Biochemist: How does a minibinder cover a sheet where greasy side chains lie among charged ones? The target is small ribosomal subunit protein bS6.

Target sequence: MKKYEAVFILDIRRTDDEGAAFCKEFSELIASLGGTLESTTPMGRRQFTYEIDKRKAGIYFDFVFELETAKVKDIKEKYKLDERILRNLIVIYDRPAATENAPVALNME

Starting binder: GFFIEFDPDNKVFRIRLPGLEEEEAPEVSYRDALAIALGLQGDKEVIKEAIEKLEKEDAPEAKYMLRIFKKIEKEENQ

This is the structural model for those sequences.
Amino acid sequence: MKKYEAVFILDIRRTDDEGAAFCKEFSELIASLGGTLESTTPMGRRQFTYEIDKRKAGIYFDFVFELETAKVKDIKEKYKLDERILRNLIVIYDRPAATENAPVALNME
Amino acid sequence: GFFIEFDPDNKVFRIRLPGLEEEEAPEVSYRDALAIALGLQGDKEVIKEAIEKLEKEDAPEAKYMLRIFKKIEKEENQ
């Protein structure tokens, strides 16, 4: 068992419930793999005004969960062909405490 | 060019993307920086520059973000 952080970007054109169904599915997936979902943080709709990745706009979710390391690949496989998902990233959660006190720049959207 | 650093006094990252005016790097939270990093997936040059800049930082928050960018780079090279 390790603690992980996952960030998912949902395609706004394929998401008509602000990601509610996806978040429920993710919670159920973690439980089915024997893990524990510790938090779900909606990061909101984000549209980059820069042209680096052109028109990248999506609905972002941050999950923190505990799971056996061998099961992390099952999450990646579950969503590999899911057209709702533009991007995802899963990392070991060992963030310094200072990153938890970030300002509310997100609320300016 | 690309600019990223961590300001430990204010607990924010400062990020500027290529091709934009270079007058000021916006302050962003950790989650904002993470969202930007994930949105930059596919821009190999920008990802490489981000890694180079973050490697010069000593702050633990910058080292954690460096690990994020390195993981994105590794997955793009697979």

Structural biologist: The structures here are computed, not measured, so every effect on binding is a prediction too. The binder's first helix lies across target Val7, Ile9 and Tyr60, forming salt bridges to target Arg46 and Asp62. Its third helix follows the target from Leu89 to Pro96.

Biochemist: What happens to the binder with L17W+Y64E?

Structural biologist: It is predicted to bind far worse, with no reliable placement on the target. Binder Leu17 originally touches target Tyr50, while binder Tyr64 lies against target Asp94, Arg95 and Pro96 and hydrogen-bonds to the Ile92 backbone. Glutamate would replace that ring with an acid near an aspartate, though the bulky tryptophan could also be responsible.

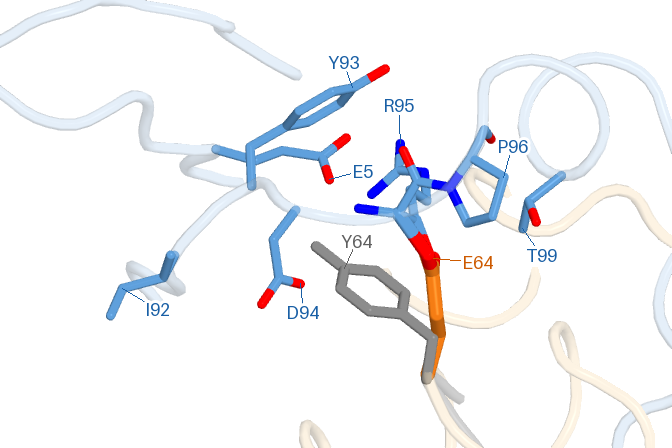
Y64E is shown near target Ile92, Asp94, Arg95 and Pro96, with the old side chain gray, the new one orange and target residues blue. In every panel, a dashed line is a polar contact in that particular model; the text follows the consensus of the predictions, so the two can differ.

Biochemist: And G39A+D43T?

Structural biologist: Predicted binding is about the same. Binder Ala39, in the first helix, rests on target Phe48, which glycine only grazes, and binder Thr43 reaches target Tyr50 from a loop. These added contacts bring no clear benefit, so the start remains the running best.

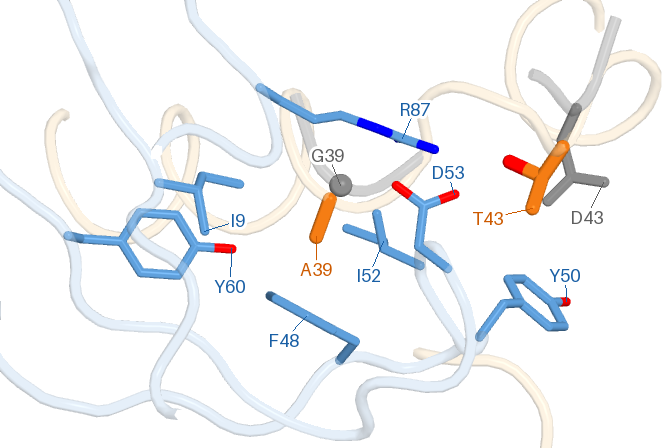
G39A+D43T is shown with target Phe48, Tyr50 and Tyr60.

Biochemist: What about shortening two side chains with I36V+E75D?

Structural biologist: The prediction hardly moves. Binder position 36 makes no lasting target contact with either residue, and position 75 gives up only a glancing touch on target Lys76 and Leu89. Neither change is kept.

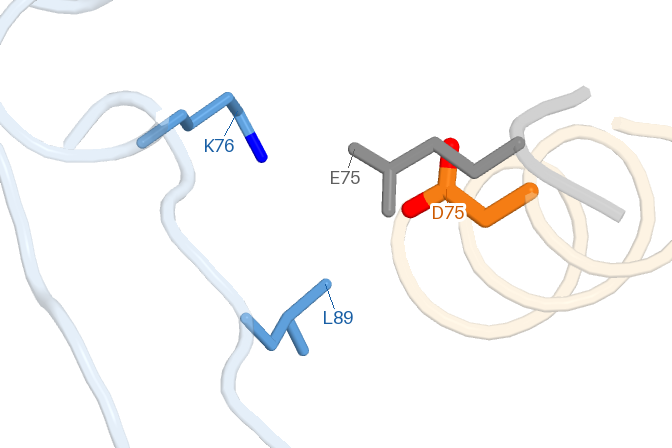
E75D appears with target Lys76 and Leu89.

Biochemist: How does L17W+A35Y fare?

Structural biologist: This variant is predicted to bind far worse, and no dependable complex emerges. Binder Ala35 sits against target Tyr60, where there may be no room for another ring. But L17W appears in this large loss and the earlier one, so it could account for both.

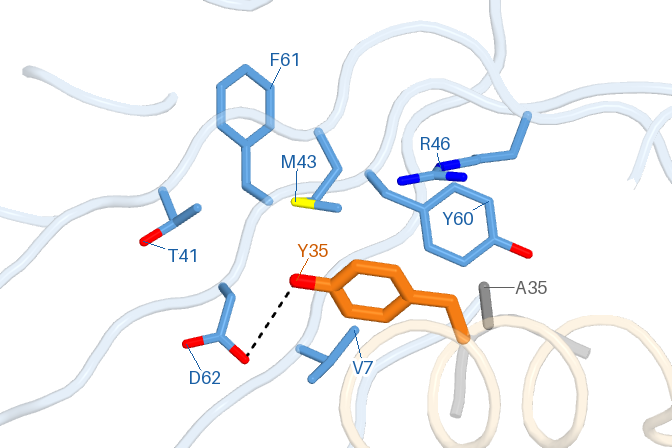
A35Y is drawn among target Met43, Arg46 and Tyr60.

Biochemist: What does D32Q+Q41R do?

Structural biologist: Much worse binding is predicted, without a trustworthy pose. In the running best, binder Asp32 pairs with target Arg46, and binder Gln41 hydrogen-bonds to target Arg87. Removing an acid beside one arginine and adding a positive charge beside another could each hurt.

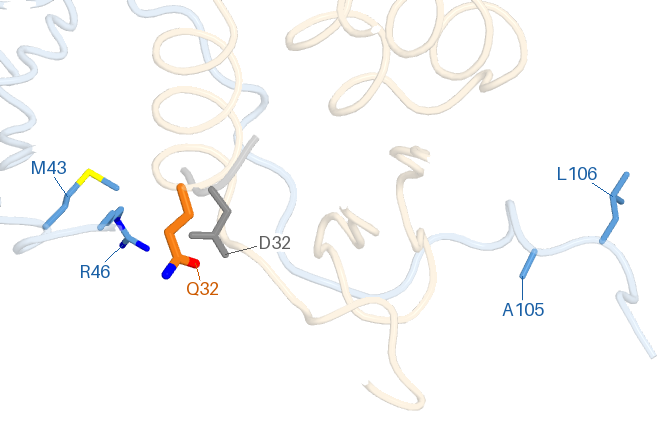
D32Q is shown with target Met43, Arg46 and Leu106.

Biochemist: And L38V+G39E, in the first helix?

Structural biologist: That pair is predicted to bind better and becomes the running best. Binder Val38 keeps leucine's packing against target Val7, Ile9, Arg87, Asn88 and Leu89, though not its backbone hydrogen bond. Binder Glu39 lies on target Phe48 and hydrogen-bonds to the Thr49 backbone, while binder Pro18 and Leu40 gain contact with target Tyr50. A firmer hold on that target loop may explain the gain, but neither change is isolated.

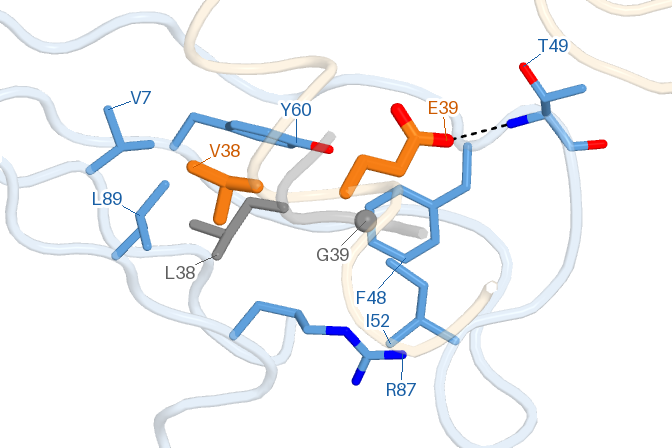
L38V+G39E appears with target Val7, Phe48, Thr49 and Arg87.

Biochemist: Building on that, what about E23S+R67K?

Structural biologist: It is predicted to bind about equally well and is set aside. Binder loop position 23 has no stable target contact either way. In the third helix, binder Lys67 preserves arginine's salt bridge to target Asp94, as its matching charge allows.

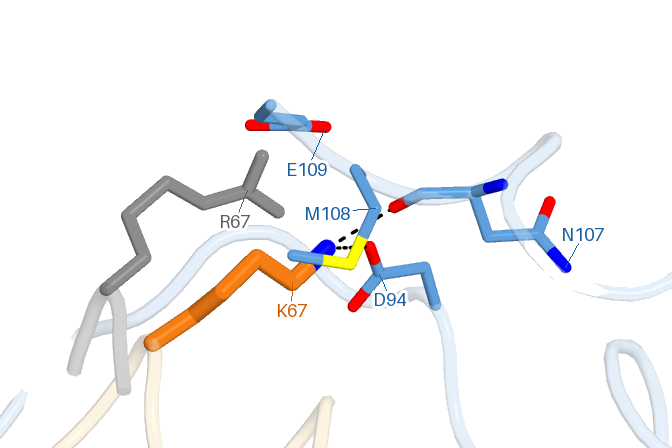
R67K is drawn beside target Asp94.

Biochemist: What comes of V38I+L40E?

Structural biologist: It is predicted to bind worse. Binder Ile38 keeps most of valine's contacts but loses target Asn88, and binder Glu40 still touches target Tyr50. Binder Leu17 and Pro18 lose their packing on that target loop, although other contacts appear. A carboxylate may suit the aromatic ring less than leucine does, or the larger isoleucine may nudge the helix.

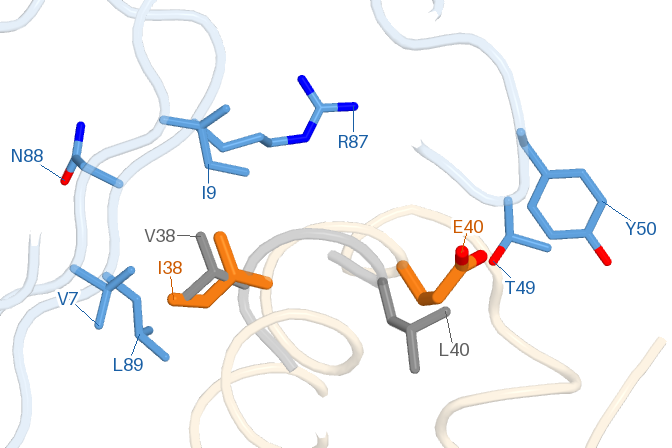
V38I+L40E is shown with target Val7, Ile9, Tyr50 and Asn88.

Biochemist: And R31P+L34A?

Structural biologist: Predicted binding is far worse, and the binder's position becomes uncertain. Binder Arg31 normally lies along target Thr41 and Met43 and pairs with Asp62, while binder Leu34 covers target Glu5 and Val7. Proline cannot make the salt bridge and may distort the helix, and alanine would cover less of the sheet.

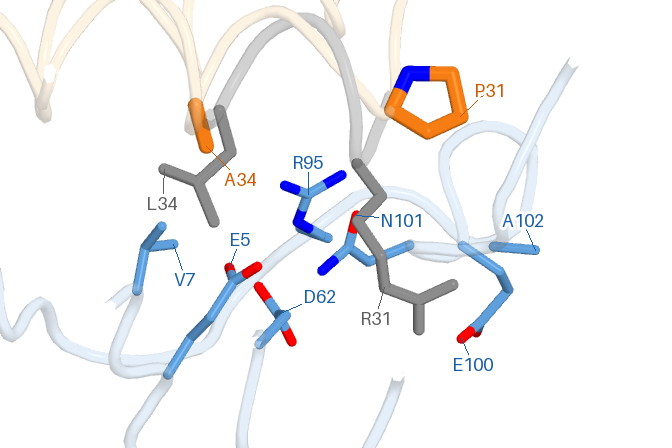
R31P+L34A appears with target Glu5, Val7 and Asp62.

Biochemist: How about G42K+R67K?

Structural biologist: This one is predicted to bind far better, and both changes join the running best. Binder Lys42 leans on target Arg87 from a loop position where glycine has no steady contact, and binder Gln41 regains packing there while losing a backbone hydrogen bond. Binder Lys67 now lacks the bridge to target Asp94. Since R67K makes little difference alongside E23S, G42K is the likelier cause. Both partners in its new contact are positive, so any benefit presumably comes from lysine's hydrocarbon stem or a less flexible loop.

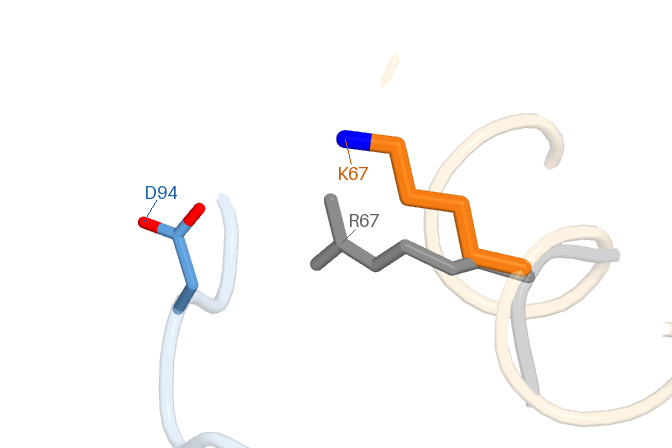
R67K is shown with target Asp94.

Biochemist: What follows from L34K+Y64F?

Structural biologist: The variant is predicted to bind much worse. Binder Lys34 forms salt bridges to target Glu5 and Asp62, but brings its charge over target Val7 and near Arg95, and binder Arg31 loses some packing. Burying that charge may cost more than the bridges return. Binder Phe64 keeps the ring contacts but loses tyrosine's hydrogen bonds to the target backbone at Ile92 and Asp94, another plausible cost.

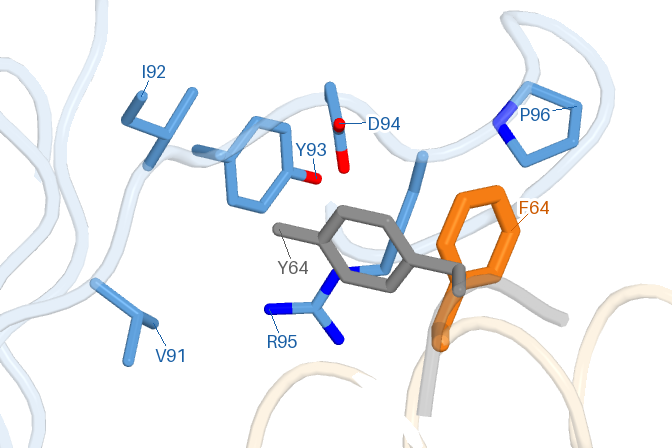
Y64F is drawn with target Ile92, Asp94, Arg95 and Pro96.

Biochemist: And R16Q+I72L?

Structural biologist: Worse binding is predicted. Binder position 16 has no persistent target contact, and binder Leu72 touches target Leu89 just as isoleucine does. A salt bridge from binder Glu75 to target Lys76 disappears, but the contacts at the changed positions do not explain the result.

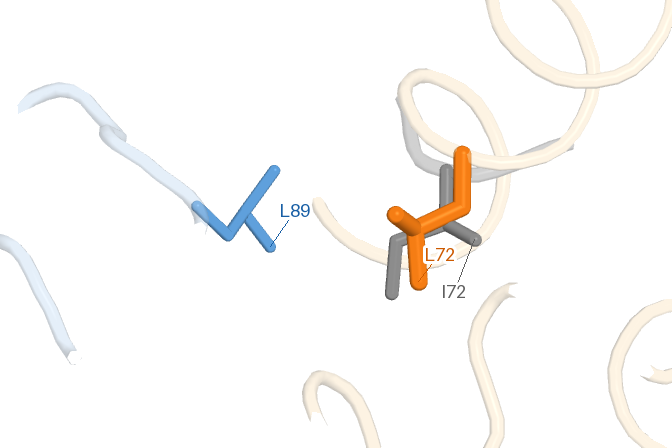
I72L appears beside target Leu89.

Biochemist: What about R31E+I72N?

Structural biologist: It is predicted to bind far worse, with no convincing docked arrangement. Binder Glu31 would face target Asp62 with a like charge, and binder Asn72 would offer a polar amide to the greasy target Leu89. Either mismatch could be enough.

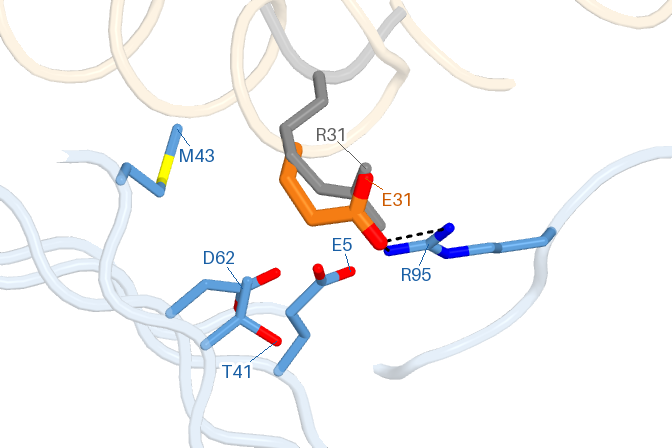
R31E is shown among target Thr41, Met43, Asp62 and Arg95.

Biochemist: How does V38L+K42F compare?

Structural biologist: Against the running best, it is predicted to bind far worse. Binder Leu38 touches the same target residues as valine, and binder Phe42 still meets target Arg87, so those contacts explain little. Elsewhere some contacts form, while binder Arg31 and Leu34 lose packing on target Asp62 and Glu5, respectively. Extra bulk at either position may reseat the first helix.

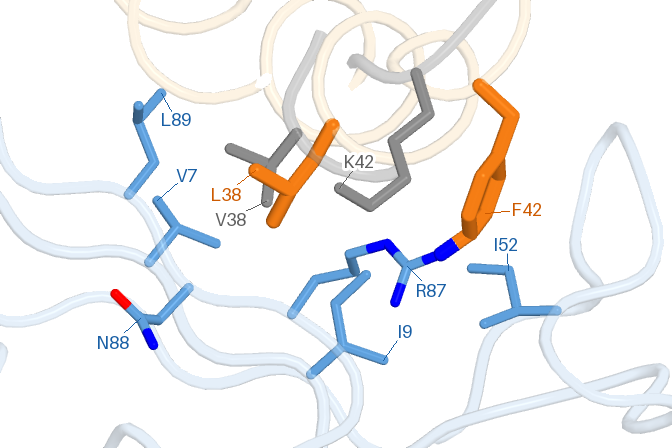
V38L+K42F is drawn with target Val7, Ile9, Arg87 and Leu89.

Biochemist: And L34N+P60N?

Structural biologist: Binding is predicted to be much worse. Binder Asn34 only brushes target Glu5 and Val7, and binder Asn60 scarcely reaches target Pro96, all surfaces that the original residues pack against. The binder also shifts, losing contacts with target Thr49 and Tyr50. Small polar amides probably substitute poorly for nonpolar packing at one or both sites.

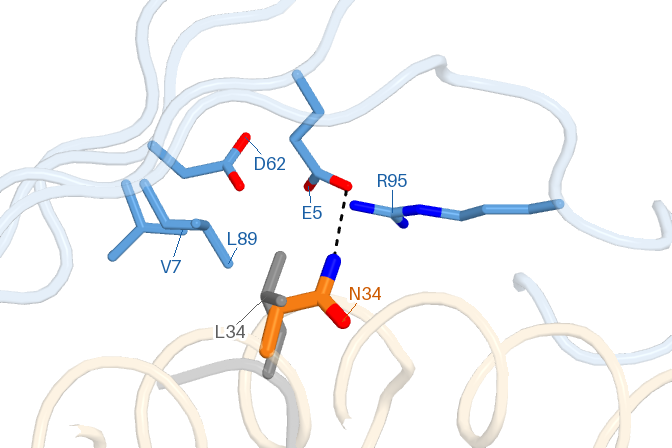
L34N appears with target Glu5, Val7 and Asp62.

Biochemist: What does Q41D+Y64R give?

Structural biologist: It is predicted to bind far worse, and no credible pose remains. Binder Gln41 rests on target Arg87 and hydrogen-bonds to the Asn88 backbone, whereas aspartate is shorter and lacks a side-chain donor. Binder Arg64 would trade the ring for a positive charge near target Arg95. Their effects cannot be separated.

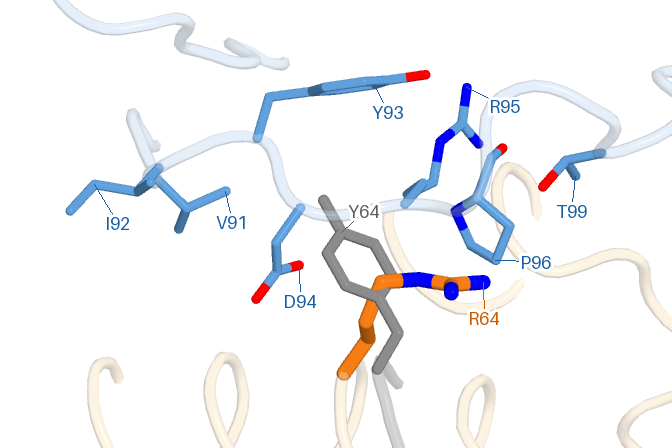
Y64R is shown with target Ile92, Asp94, Arg95 and Pro96.

Biochemist: Which design is best overall?

Structural biologist: The one carrying L38V+G39E+G42K+R67K, which is predicted to bind far better than the start and has a confidently modelled interface.

Final binder: GFFIEFDPDNKVFRIRLPGLEEEEAPEVSYRDALAIAVELQKDKEVIKEAIEKLEKEDAPEAKYMLKIFKKIEKEENQ

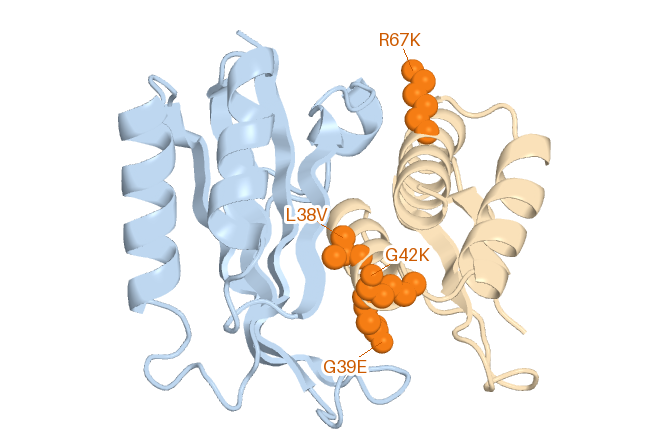
The whole final complex has the target pale blue, the binder pale orange and side chains that differ from the start as orange spheres.

Biochemist: So what does this target want from a binder?

Structural biologist: With changes made in pairs, individual preferences remain inferences. The predictions favor a nonpolar center, with binder Leu34 and a compact Val38 over target Val7, a small Ala35 against target Tyr60, and binder Ile72 on target Leu89. Around it they favor complementary charges, with binder Arg31 facing target Asp62 and binder Asp32 facing target Arg46. Binder Tyr64 supplies both a ring for packing and a hydroxyl for the target backbone.

The predicted gains center on the end of the first helix, where binder Glu39 and Leu40 hold the target loop from Phe48 to Tyr50, and the long side chains of binder Gln41 and Lys42 lie against target Arg87. Binder positions 23, 36 and 67 seem tolerant of the changes tried. The predictions argue against polar or charged residues in the greasy center, disrupting the first helix's salt bridges, replacing binder Tyr64, and adding bulk at binder positions 17, 35 or 38.